# Shaping a nanobody against the CBM3 domain of endoglucanase F

The starting design is a nanobody that lies against the CBM3 domain of Acetivibrio thermocellus endoglucanase F, using its framework as well as all three CDRs.

Target: TPGEEFYVEAAVNAAGPGFVNIKASIINKSGWPARGSDKLSAKYFVDISEAVAKGITLDQITVQSTTNGGAKVSQLLPWDPDNHIYYVNIDFTGINIFPGGINEYKRDVYFTITAPYGEGNWDNTNDFSFQGLEQGFTSKKTEYIPLYDGNVRVWGKVPD

Starting nanobody: QVQLVESGGGLVQPGGSLRLSCVASGFSSGSMRILAMGWFRQAPGKEREGLSLINARGNGATSYSDSVKGRFTISRDNAKNTVYLQMNSLKPEDTAVYYCVAYVKTTNRINEYWGQGTQVTVSS

Modelled complex:
């Protein structure tokens, strides 16, 4: 049916003490009408409360993305810093994502969030965007990684 | 300086098999530790894609992309700091440069290291 036009799929590729590697796929399957966009972006939300409790500061948490599909991938940006909610911005501005062609309707991005090495220094289970994700490269559709077309949220949810 | 060196690439017929190896070396401190290793590939004119990762510690959890699941198997020899990719049932679309990646704790940071790549060509 028309209506499942823009969405995100994701997976946890690897995780360990102080790191997580995420695959996210930005998907445009619009068809009534087919619509391109060169302003798509997504937000991956994290809760760093456990890192803060361990005395880890924001500047000790880094984001790396070597395989980025053409995206600009940010460091952690504040969403609700009083409650320790931050996000990685995955920005495809300038990259046209169009629902034609076999391999043109989506973009994959891989990124790694790291904190100082140690048990409990990073906790994925309290992260808004980690909900429902499974380990493996097999991505699944998720509402917990919202997708924006410019400033307009076209898919997903944000944390409360 | 940490270095990753891939080997085992080459020319193979469709349906064939290859085994890739990646050896990590150059650990300048006893506190440096590999946390995970894996494989990505890049075909001509396409974006680089992840294939498989394996955790170096804990339960040794593995991850596979749908494009290779059931055909490729990642494994690791902890004593040799080596990761392997067994590639079976190879198809022409598997033609690519295959890169090894490692996530390594260095001083108080985790860094991502990449090899130079090894060419795999699947052609009759």
């Amino acid at each position: 049916t028309p209506g499942e036009e823009f969405y995100v799929e994701a997976a946890v590729n690897a995780a360990g003490p102080g790191f997580v590697n995420i695959k996210a796929s930005i998907i445009n399957k619009s068809g009534w009408p087919a619509r391109g966009s060169d302003k798509l972006s997504a937000k991956y939300f994290v809760d760093i409360s456990e890192a803060v409790a361990k005395g880890i500061t924001l500047d000790q948490i880094t984001v790396q993305s070597t395989t980025n599909g053409g995206a600009k991938v940010s460091q952690l940006l504040p969403w609700d810093p009083d409650n320790h909610i931050y996000y990685v911005n995955i920005d495809f501005t300038g990259i046209n994502i169009f629902p034609g062609g076999i391999n043109e309707y989506k973009r994959d991005v891989y990124f790694t969030i790291t904190a100082p090495y140690g048990e409990g220094n990073w906790d994925n289970t309290n992260d808004f965007s980690f909900q429902g994700l499974e380990q493996g490269f097999t991505s699944k559709k998720t509402e917990y990684i919202p997708l924006y077309d410019g400033n307009v949220r076209v898919w997903g949810k944000v944390p409360d | 300086q940490v270095q990753l060196v891939e080997s085992g690439g080459g020319l193979v017929q469709p349906g064939g098999s290859l085994r890739l190896s990646c050896v990590a070396s150059g650990f300048s401190s006893g506190s440096m530790r590999i946390l995970a290793m894996g494989w990505f590939r890049q075909a001509p004119g396409k974006e680089r894609e992840g294939l498989s990762l394996i955790n170096a510690r804990g339960n040794g959890a593995t991850s596979y992309s749908d494009s290779v699941k059931g055909r490729f198997t990642i494994s690791r020899d902890n004593a040799k700091n080596t990761v392997y990719l067994q590639m079976n049932s190879l198809k022409p679309e598997d033609t690519a440069v295959y890169y090894c990646v490692a996530y390594v704790k260095t001083t108080n940071r985790i860094n991502e290291y990449w090899g130079q790549g090894t060419q795999v060509t699947v052609s009759s």

Numbering is sequential along each chain rather than by an antibody scheme, and residues are the binder's unless labelled as the target's. In the framework, Phe40 rests on target Thr67 and Tyr110, and Glu47 forms a salt bridge with target Arg107. From the loops, Leu35, Lys105 and Ile110 gather around target Phe19 and Tyr117.

All structures and binding effects here come from calculation, not experiment. Each step alters the reference, meaning the best design so far.

## Step 1: p.Ala61Thr and p.Lys105Met

Ala61 in CDR2 grazes target Gln135, and Lys105 in CDR3 leans on target Tyr117. Predicted binding is about the same, so the reference stays. Methionine keeps the tyrosine contact, suggesting that it needs no positive charge.

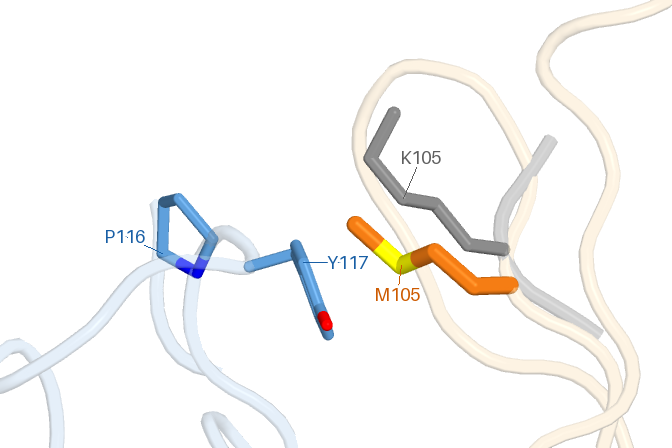
The p.Lys105Met change beside target Pro116 and Tyr117, with the old side chain gray, the new one orange and target residues blue. Throughout, dashed lines are the polar contacts of just the one model drawn; only those that persist from model to model count as bonds in the text.

## Step 2: p.Arg33Tyr and p.Ala61Thr

Arg33 in CDR1 has no steady partner, while Ala61 brushes target Gln135. The calculation is again indifferent, and neither change is kept. Tyr33 hydrogen-bonds to target Tyr117, but Leu35 loses its packing there, possibly cancelling the gain.

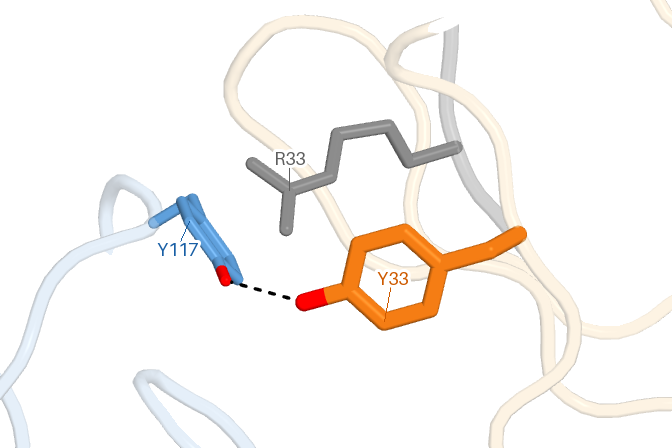
The p.Arg33Tyr change with target Tyr117.

## Step 3: p.Asn55Tyr, p.Ala56Thr and p.Glu112Ile

In CDR2, Asn55 hydrogen-bonds to the backbone of target Ala15, and Ala56 has no lasting contact. Glu112 in CDR3 hydrogen-bonds to target Thr66. This variant is predicted to bind far worse. Its placement is uncertain, so blaming the removal of those polar groups is only a guess.

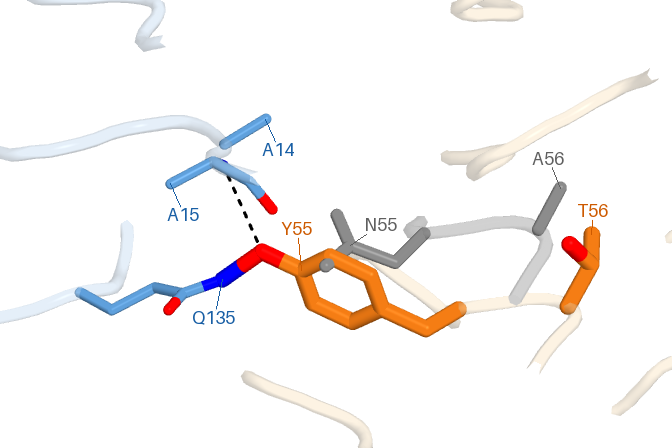
Changes p.Asn55Tyr and p.Ala56Thr with target Ala14, Ala15 and Gln135.

## Step 4: p.Asn55Tyr, p.Arg57Ser and p.Glu112Val

The same two hydrogen-bonding residues change, along with CDR2's Arg57, which skims target Tyr117. The calculation disfavors the set. No dependable pose emerges, though the overlap with step 3 points toward Asn55, Glu112 or both.

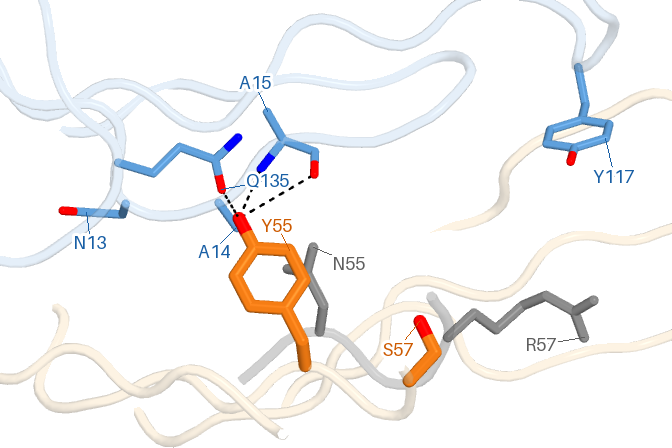
Changes p.Asn55Tyr and p.Arg57Ser with target residues including Ala15 and Tyr117.

## Step 5: p.Arg57Asp and p.Tyr103Asn

Arg57 lightly touches target Tyr117, while Tyr103 in CDR3 hydrogen-bonds to target Asn21 and rests on target Thr112. Predicted binding is far worse. The complex cannot be modelled reliably, but either reversing a charge or removing a ring could be responsible.

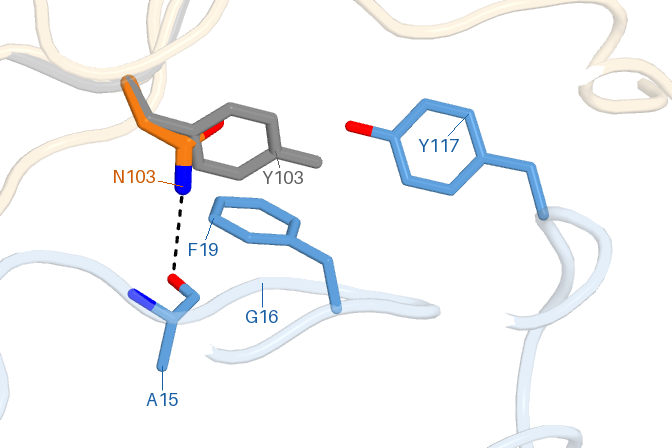
The p.Tyr103Asn change with target Ala15, Gly16, Phe19 and Tyr117, the old binder overlaid on the new pose.

## Step 6: p.Ala36Phe and p.Tyr103Phe

Ala36 in CDR1 hardly reaches target Phe19, and Tyr103 meets target Asn21 and Thr112. The pair is predicted to bind far better and becomes the reference.

Phe36 covers target Ala14 and Phe19, while Phe103, lacking the hydroxyl, lies against target Phe19 and Asn21. Two nonpolar rings probably bury this patch of strand more fully, though neither change can be credited alone. CDR3 also gains hydrogen bonds to the target backbone, from Asn108 to target Tyr117 and from Arg109 to target Gln60 and Thr114.

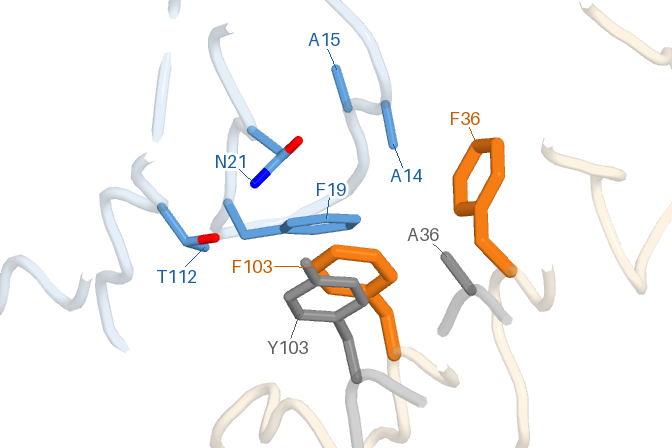
Changes p.Ala36Phe and p.Tyr103Phe with target Ala14, Ala15, Phe19, Asn21 and Thr112.

## Step 7: p.Met32Ala and p.Asn108Gly

Met32 in CDR1 makes no steady contact, and Asn108 pairs backbone to backbone with target Tyr117. The calculation favors these changes, and both carry forward. Gly108 keeps that bond, Leu35 regains target Phe19, and Arg57 settles on target Pro17. Glycine's flexibility may ease the loop's fit, although Ala32 could contribute indirectly.

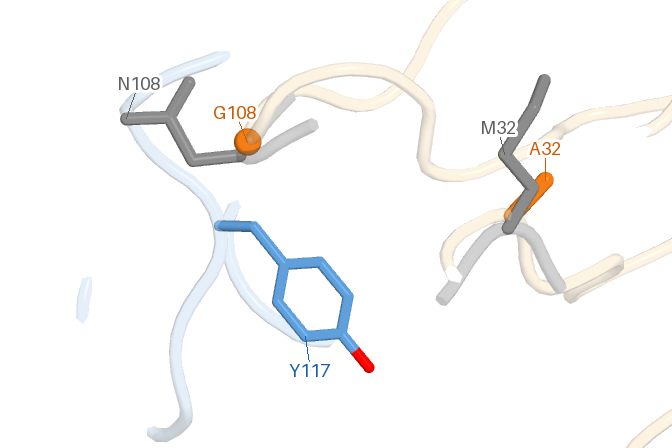
Changes p.Met32Ala and p.Asn108Gly with target Tyr117.

## Step 8: p.Gly108Tyr and p.Arg109Leu

Gly108 holds the backbone of target Tyr117, while Arg109 hydrogen-bonds to target Gln60, Thr62 and Thr114. The result is strongly disfavored by the calculation. Tyr108 retains the backbone bond and adds packing on target Pro116, but Leu109 only grazes target Gln60. The likely cost is arginine's polar network, which leucine cannot reproduce.

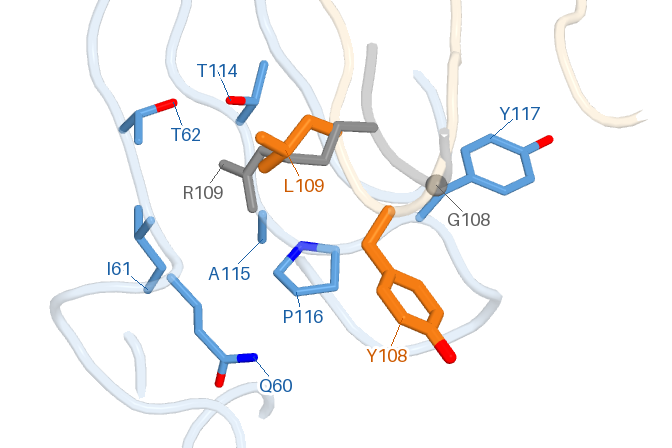
Changes p.Gly108Tyr and p.Arg109Leu with target Gln60 to Thr62 and Thr114 to Tyr117.

## Step 9: p.Arg109Trp, p.Ile110Leu and p.Glu112Tyr

Arg109 holds its network, Ile110 touches target Phe19 and Tyr117, and Glu112 now sits loosely by target Gln64, Thr66 and Thr112. The trio is predicted to bind far worse. There is no trustworthy pose, but bulky rings may be poor substitutes for charged groups beside these polar residues.

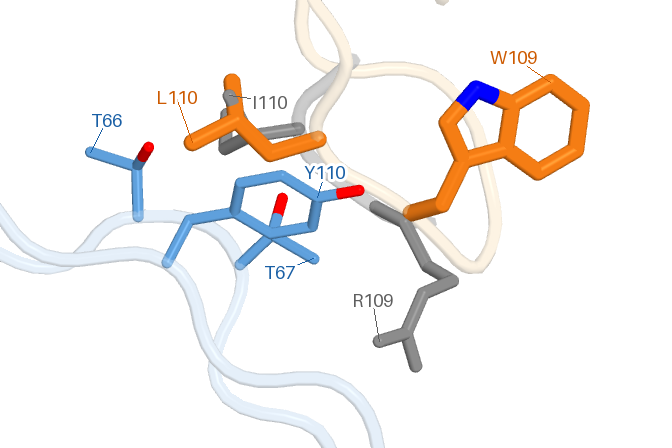
Changes p.Arg109Trp and p.Ile110Leu with target Thr66, Thr67 and Tyr110, the old binder overlaid on the new pose.

## Step 10: p.Leu53Tyr and p.Arg57Lys

Leu53 in CDR2 contacts target Asn13 and Phe137. Arg57 lies on target Pro17 and forms a salt bridge with target Glu119. Modelled binding gets worse. Tyr53 keeps leucine's partners, but Lys57 holds neither of arginine's, suggesting that charge alone is insufficient there.

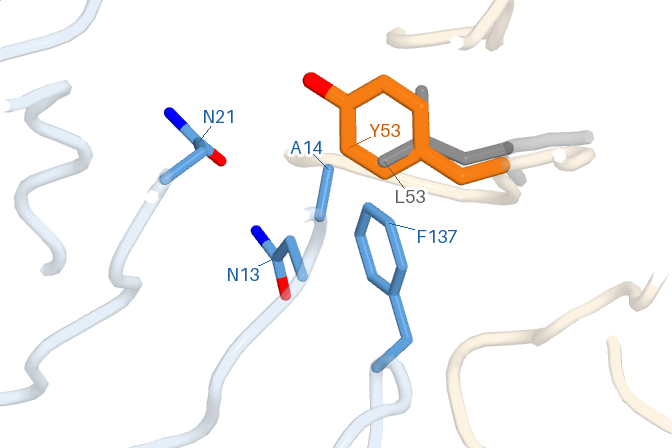
The p.Leu53Tyr change with target Asn13, Ala14, Asn21 and Phe137.

## Step 11: p.Arg57Leu and p.Arg109Thr

Arg57 engages target Pro17 and Glu119, and Arg109 spans target Gln60, Thr62 and Thr114. The calculation heavily disfavors replacing both. Leu57 finds no stable partner, and Thr109 scarcely meets target Thr114. Both probably lack the reach and hydrogen-bonding capacity of arginine.

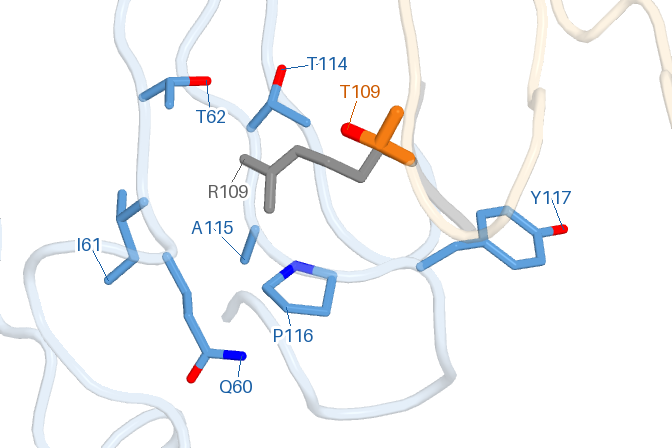
The p.Arg109Thr change with target Gln60 to Thr62 and Thr114 to Tyr117.

## Step 12: p.Phe36Trp, p.Lys105Trp and p.Gly108Glu

Phe36 sits on target Ala14 and Phe19, while Lys105 and Gly108 meet target Tyr117. The variant is predicted to bind far worse. Both tryptophans add contacts, yet Glu108 loses the backbone bond and Arg109 lets go of the target Gln60 backbone. Added bulk or charge may displace CDR3.

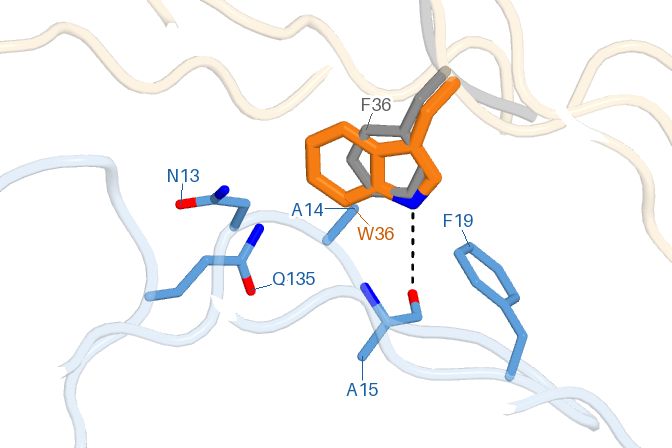
The p.Phe36Trp change with target Asn13 to Ala15, Phe19 and Gln135.

## Step 13: p.Phe36Leu and p.Glu112Ser

Phe36 covers target Ala14 and Phe19, and Glu112 lies near target Thr66 and Thr112. Shrinking both makes predicted binding far worse. The geometry is too uncertain to explain why, although poorer coverage of target Phe19 is plausible.

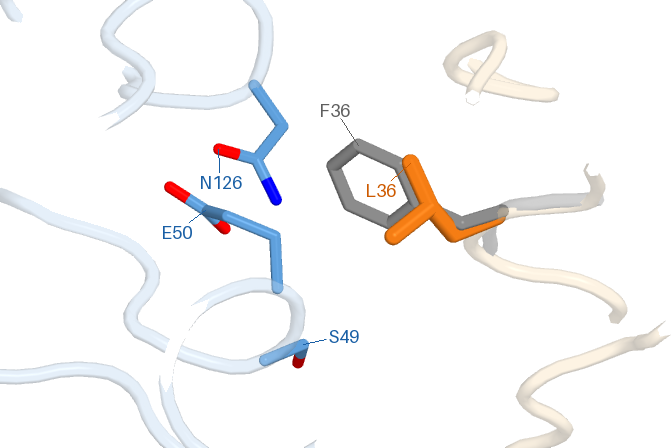
The p.Phe36Leu change with target Ser49, Glu50 and Asn126, the old binder overlaid on the new pose.

## Step 14: p.Phe103Tyr, p.Ile110Val and p.Glu112Ile

Phe103 and Ile110 share target Phe19, while Glu112 brushes target Thr66. This combination is strongly disfavored by the calculation. As with every earlier replacement of Glu112, the binder cannot be placed reliably. That hints at a role for glutamate, though the restored hydroxyl may also matter.

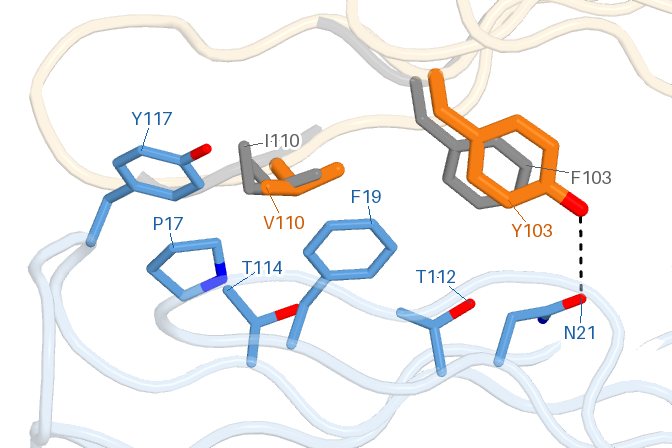
Changes p.Phe103Tyr and p.Ile110Val with target residues including Phe19, Asn21 and Tyr117.

## Step 15: p.Gly30Asp, p.Lys105Ala and p.Ile110Val

Gly30 in CDR1 has no regular partner, Lys105 touches target Tyr117, and Ile110 touches target Phe19 and Tyr117. The design is predicted to bind slightly better and becomes the reference. Ala105 still meets the tyrosine, Val110 keeps only the phenylalanine, and Asp30 adds no steady contact. These contacts do not explain the small gain.

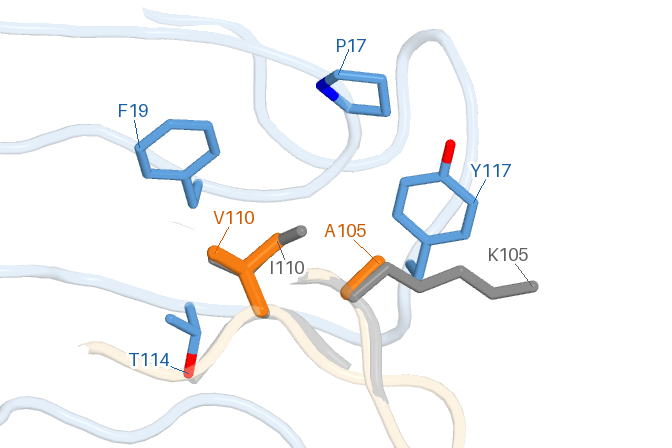
Changes p.Lys105Ala and p.Ile110Val with target Pro17, Phe19, Thr114 and Tyr117.

## Step 16: p.Arg33Val and p.Gly108Phe

Arg33 skims target Tyr117, whose backbone pairs with Gly108. The calculation disfavors this pair. Both contacts survive, but Glu47 loses its salt bridge to target Arg107, and Arg109 its bond to the target Thr114 backbone. A subtle shift of the binder may be the cause.

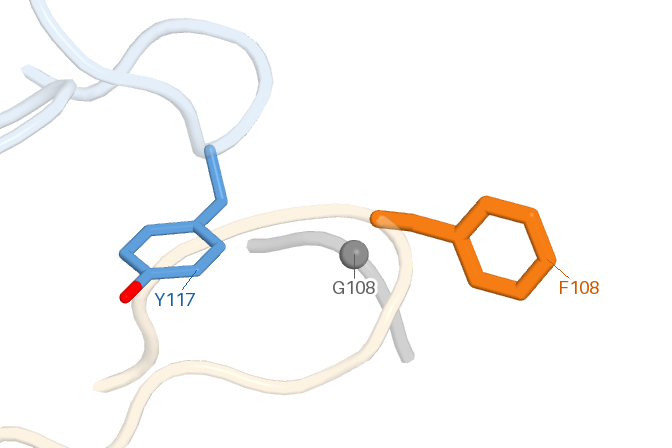
The p.Gly108Phe change with target Tyr117.

## Step 17: p.Phe36Leu, p.Leu53Ala and p.Arg109Leu

Phe36 contacts target Ala14 and Phe19, Leu53 contacts target Asn13 and Phe137, and Arg109 makes its polar network. Predicted binding is far worse. Leu36 keeps only target Ala14, Ala53 keeps only target Phe137, and Leu109 disengages. Gly50 and Gly108 also lose backbone bonds, suggesting widespread loosening.

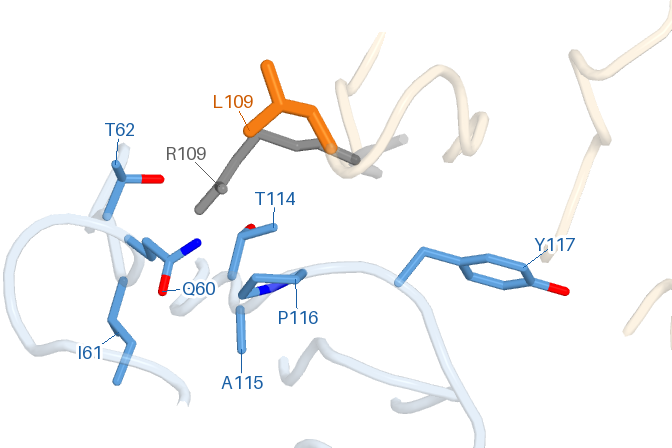
The p.Arg109Leu change with target Gln60 to Thr62 and Thr114 to Tyr117.

## Step 18: p.Phe103Leu and p.Val110His

Both residues rest on target Phe19, with Phe103 also on target Asn21. The variant is predicted to bind worse. Leu103 keeps target Phe19 and picks up target Thr112 and Thr114, while His110 leaves that ring and bonds to the target Ala115 backbone. Contacts lost by Phe36, Glu47 and Arg57 may outweigh these additions.

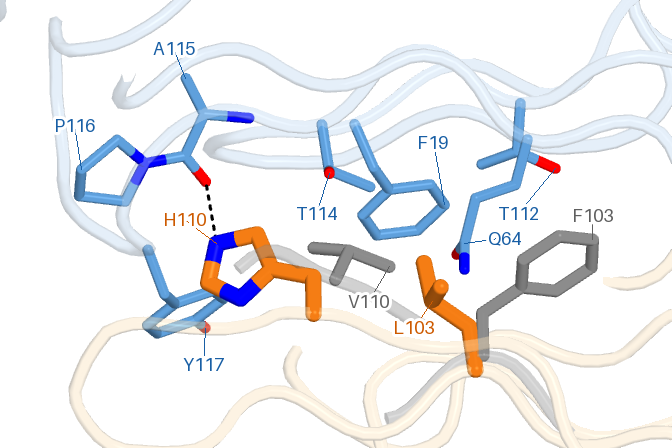
Changes p.Phe103Leu and p.Val110His with target residues including Phe19, Thr114 and Ala115, the old binder overlaid on the new pose.

## The final design and what this target wants

The best design comes from step 15 and carries p.Gly30Asp, p.Met32Ala, p.Ala36Phe, p.Tyr103Phe, p.Lys105Ala, p.Asn108Gly and p.Ile110Val. It is predicted to bind far better than the start, with a confidently modelled interface.

Final nanobody: QVQLVESGGGLVQPGGSLRLSCVASGFSSDSARILFMGWFRQAPGKEREGLSLINARGNGATSYSDSVKGRFTISRDNAKNTVYLQMNSLKPEDTAVYYCVAFVATTGRVNEYWGQGTQVTVSS

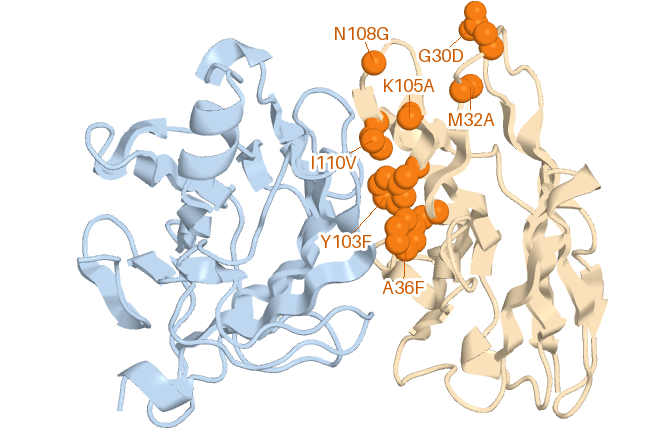
The whole final complex, with the target pale blue, the binder pale orange and side chains that differ from the start as orange spheres.

The predictions favor a nonpolar cluster around target Phe19, built from Phe36, Phe103, Leu35 and an aliphatic residue such as Val110. Around it, they favor long charged side chains: Arg109 for target Gln60, Thr62 and Thr114, Arg57 for target Glu119, and Glu112 for target Thr66 and Thr112. Small residues suffice beside target Tyr117, where Ala105 packs and Gly108 bonds through its backbone. The unchanged framework, including Phe40, Glu47 and Trp114, supports the rest of the interface.

The calculation disfavors designs that replace Arg109 or Glu112, exchange Phe36 or Phe103 for something larger or smaller, or put bulk at binder position 108. Because the changes always come in groups, these preferences remain inferences. New contacts repeatedly fail to improve predicted binding when existing ones are lost in exchange.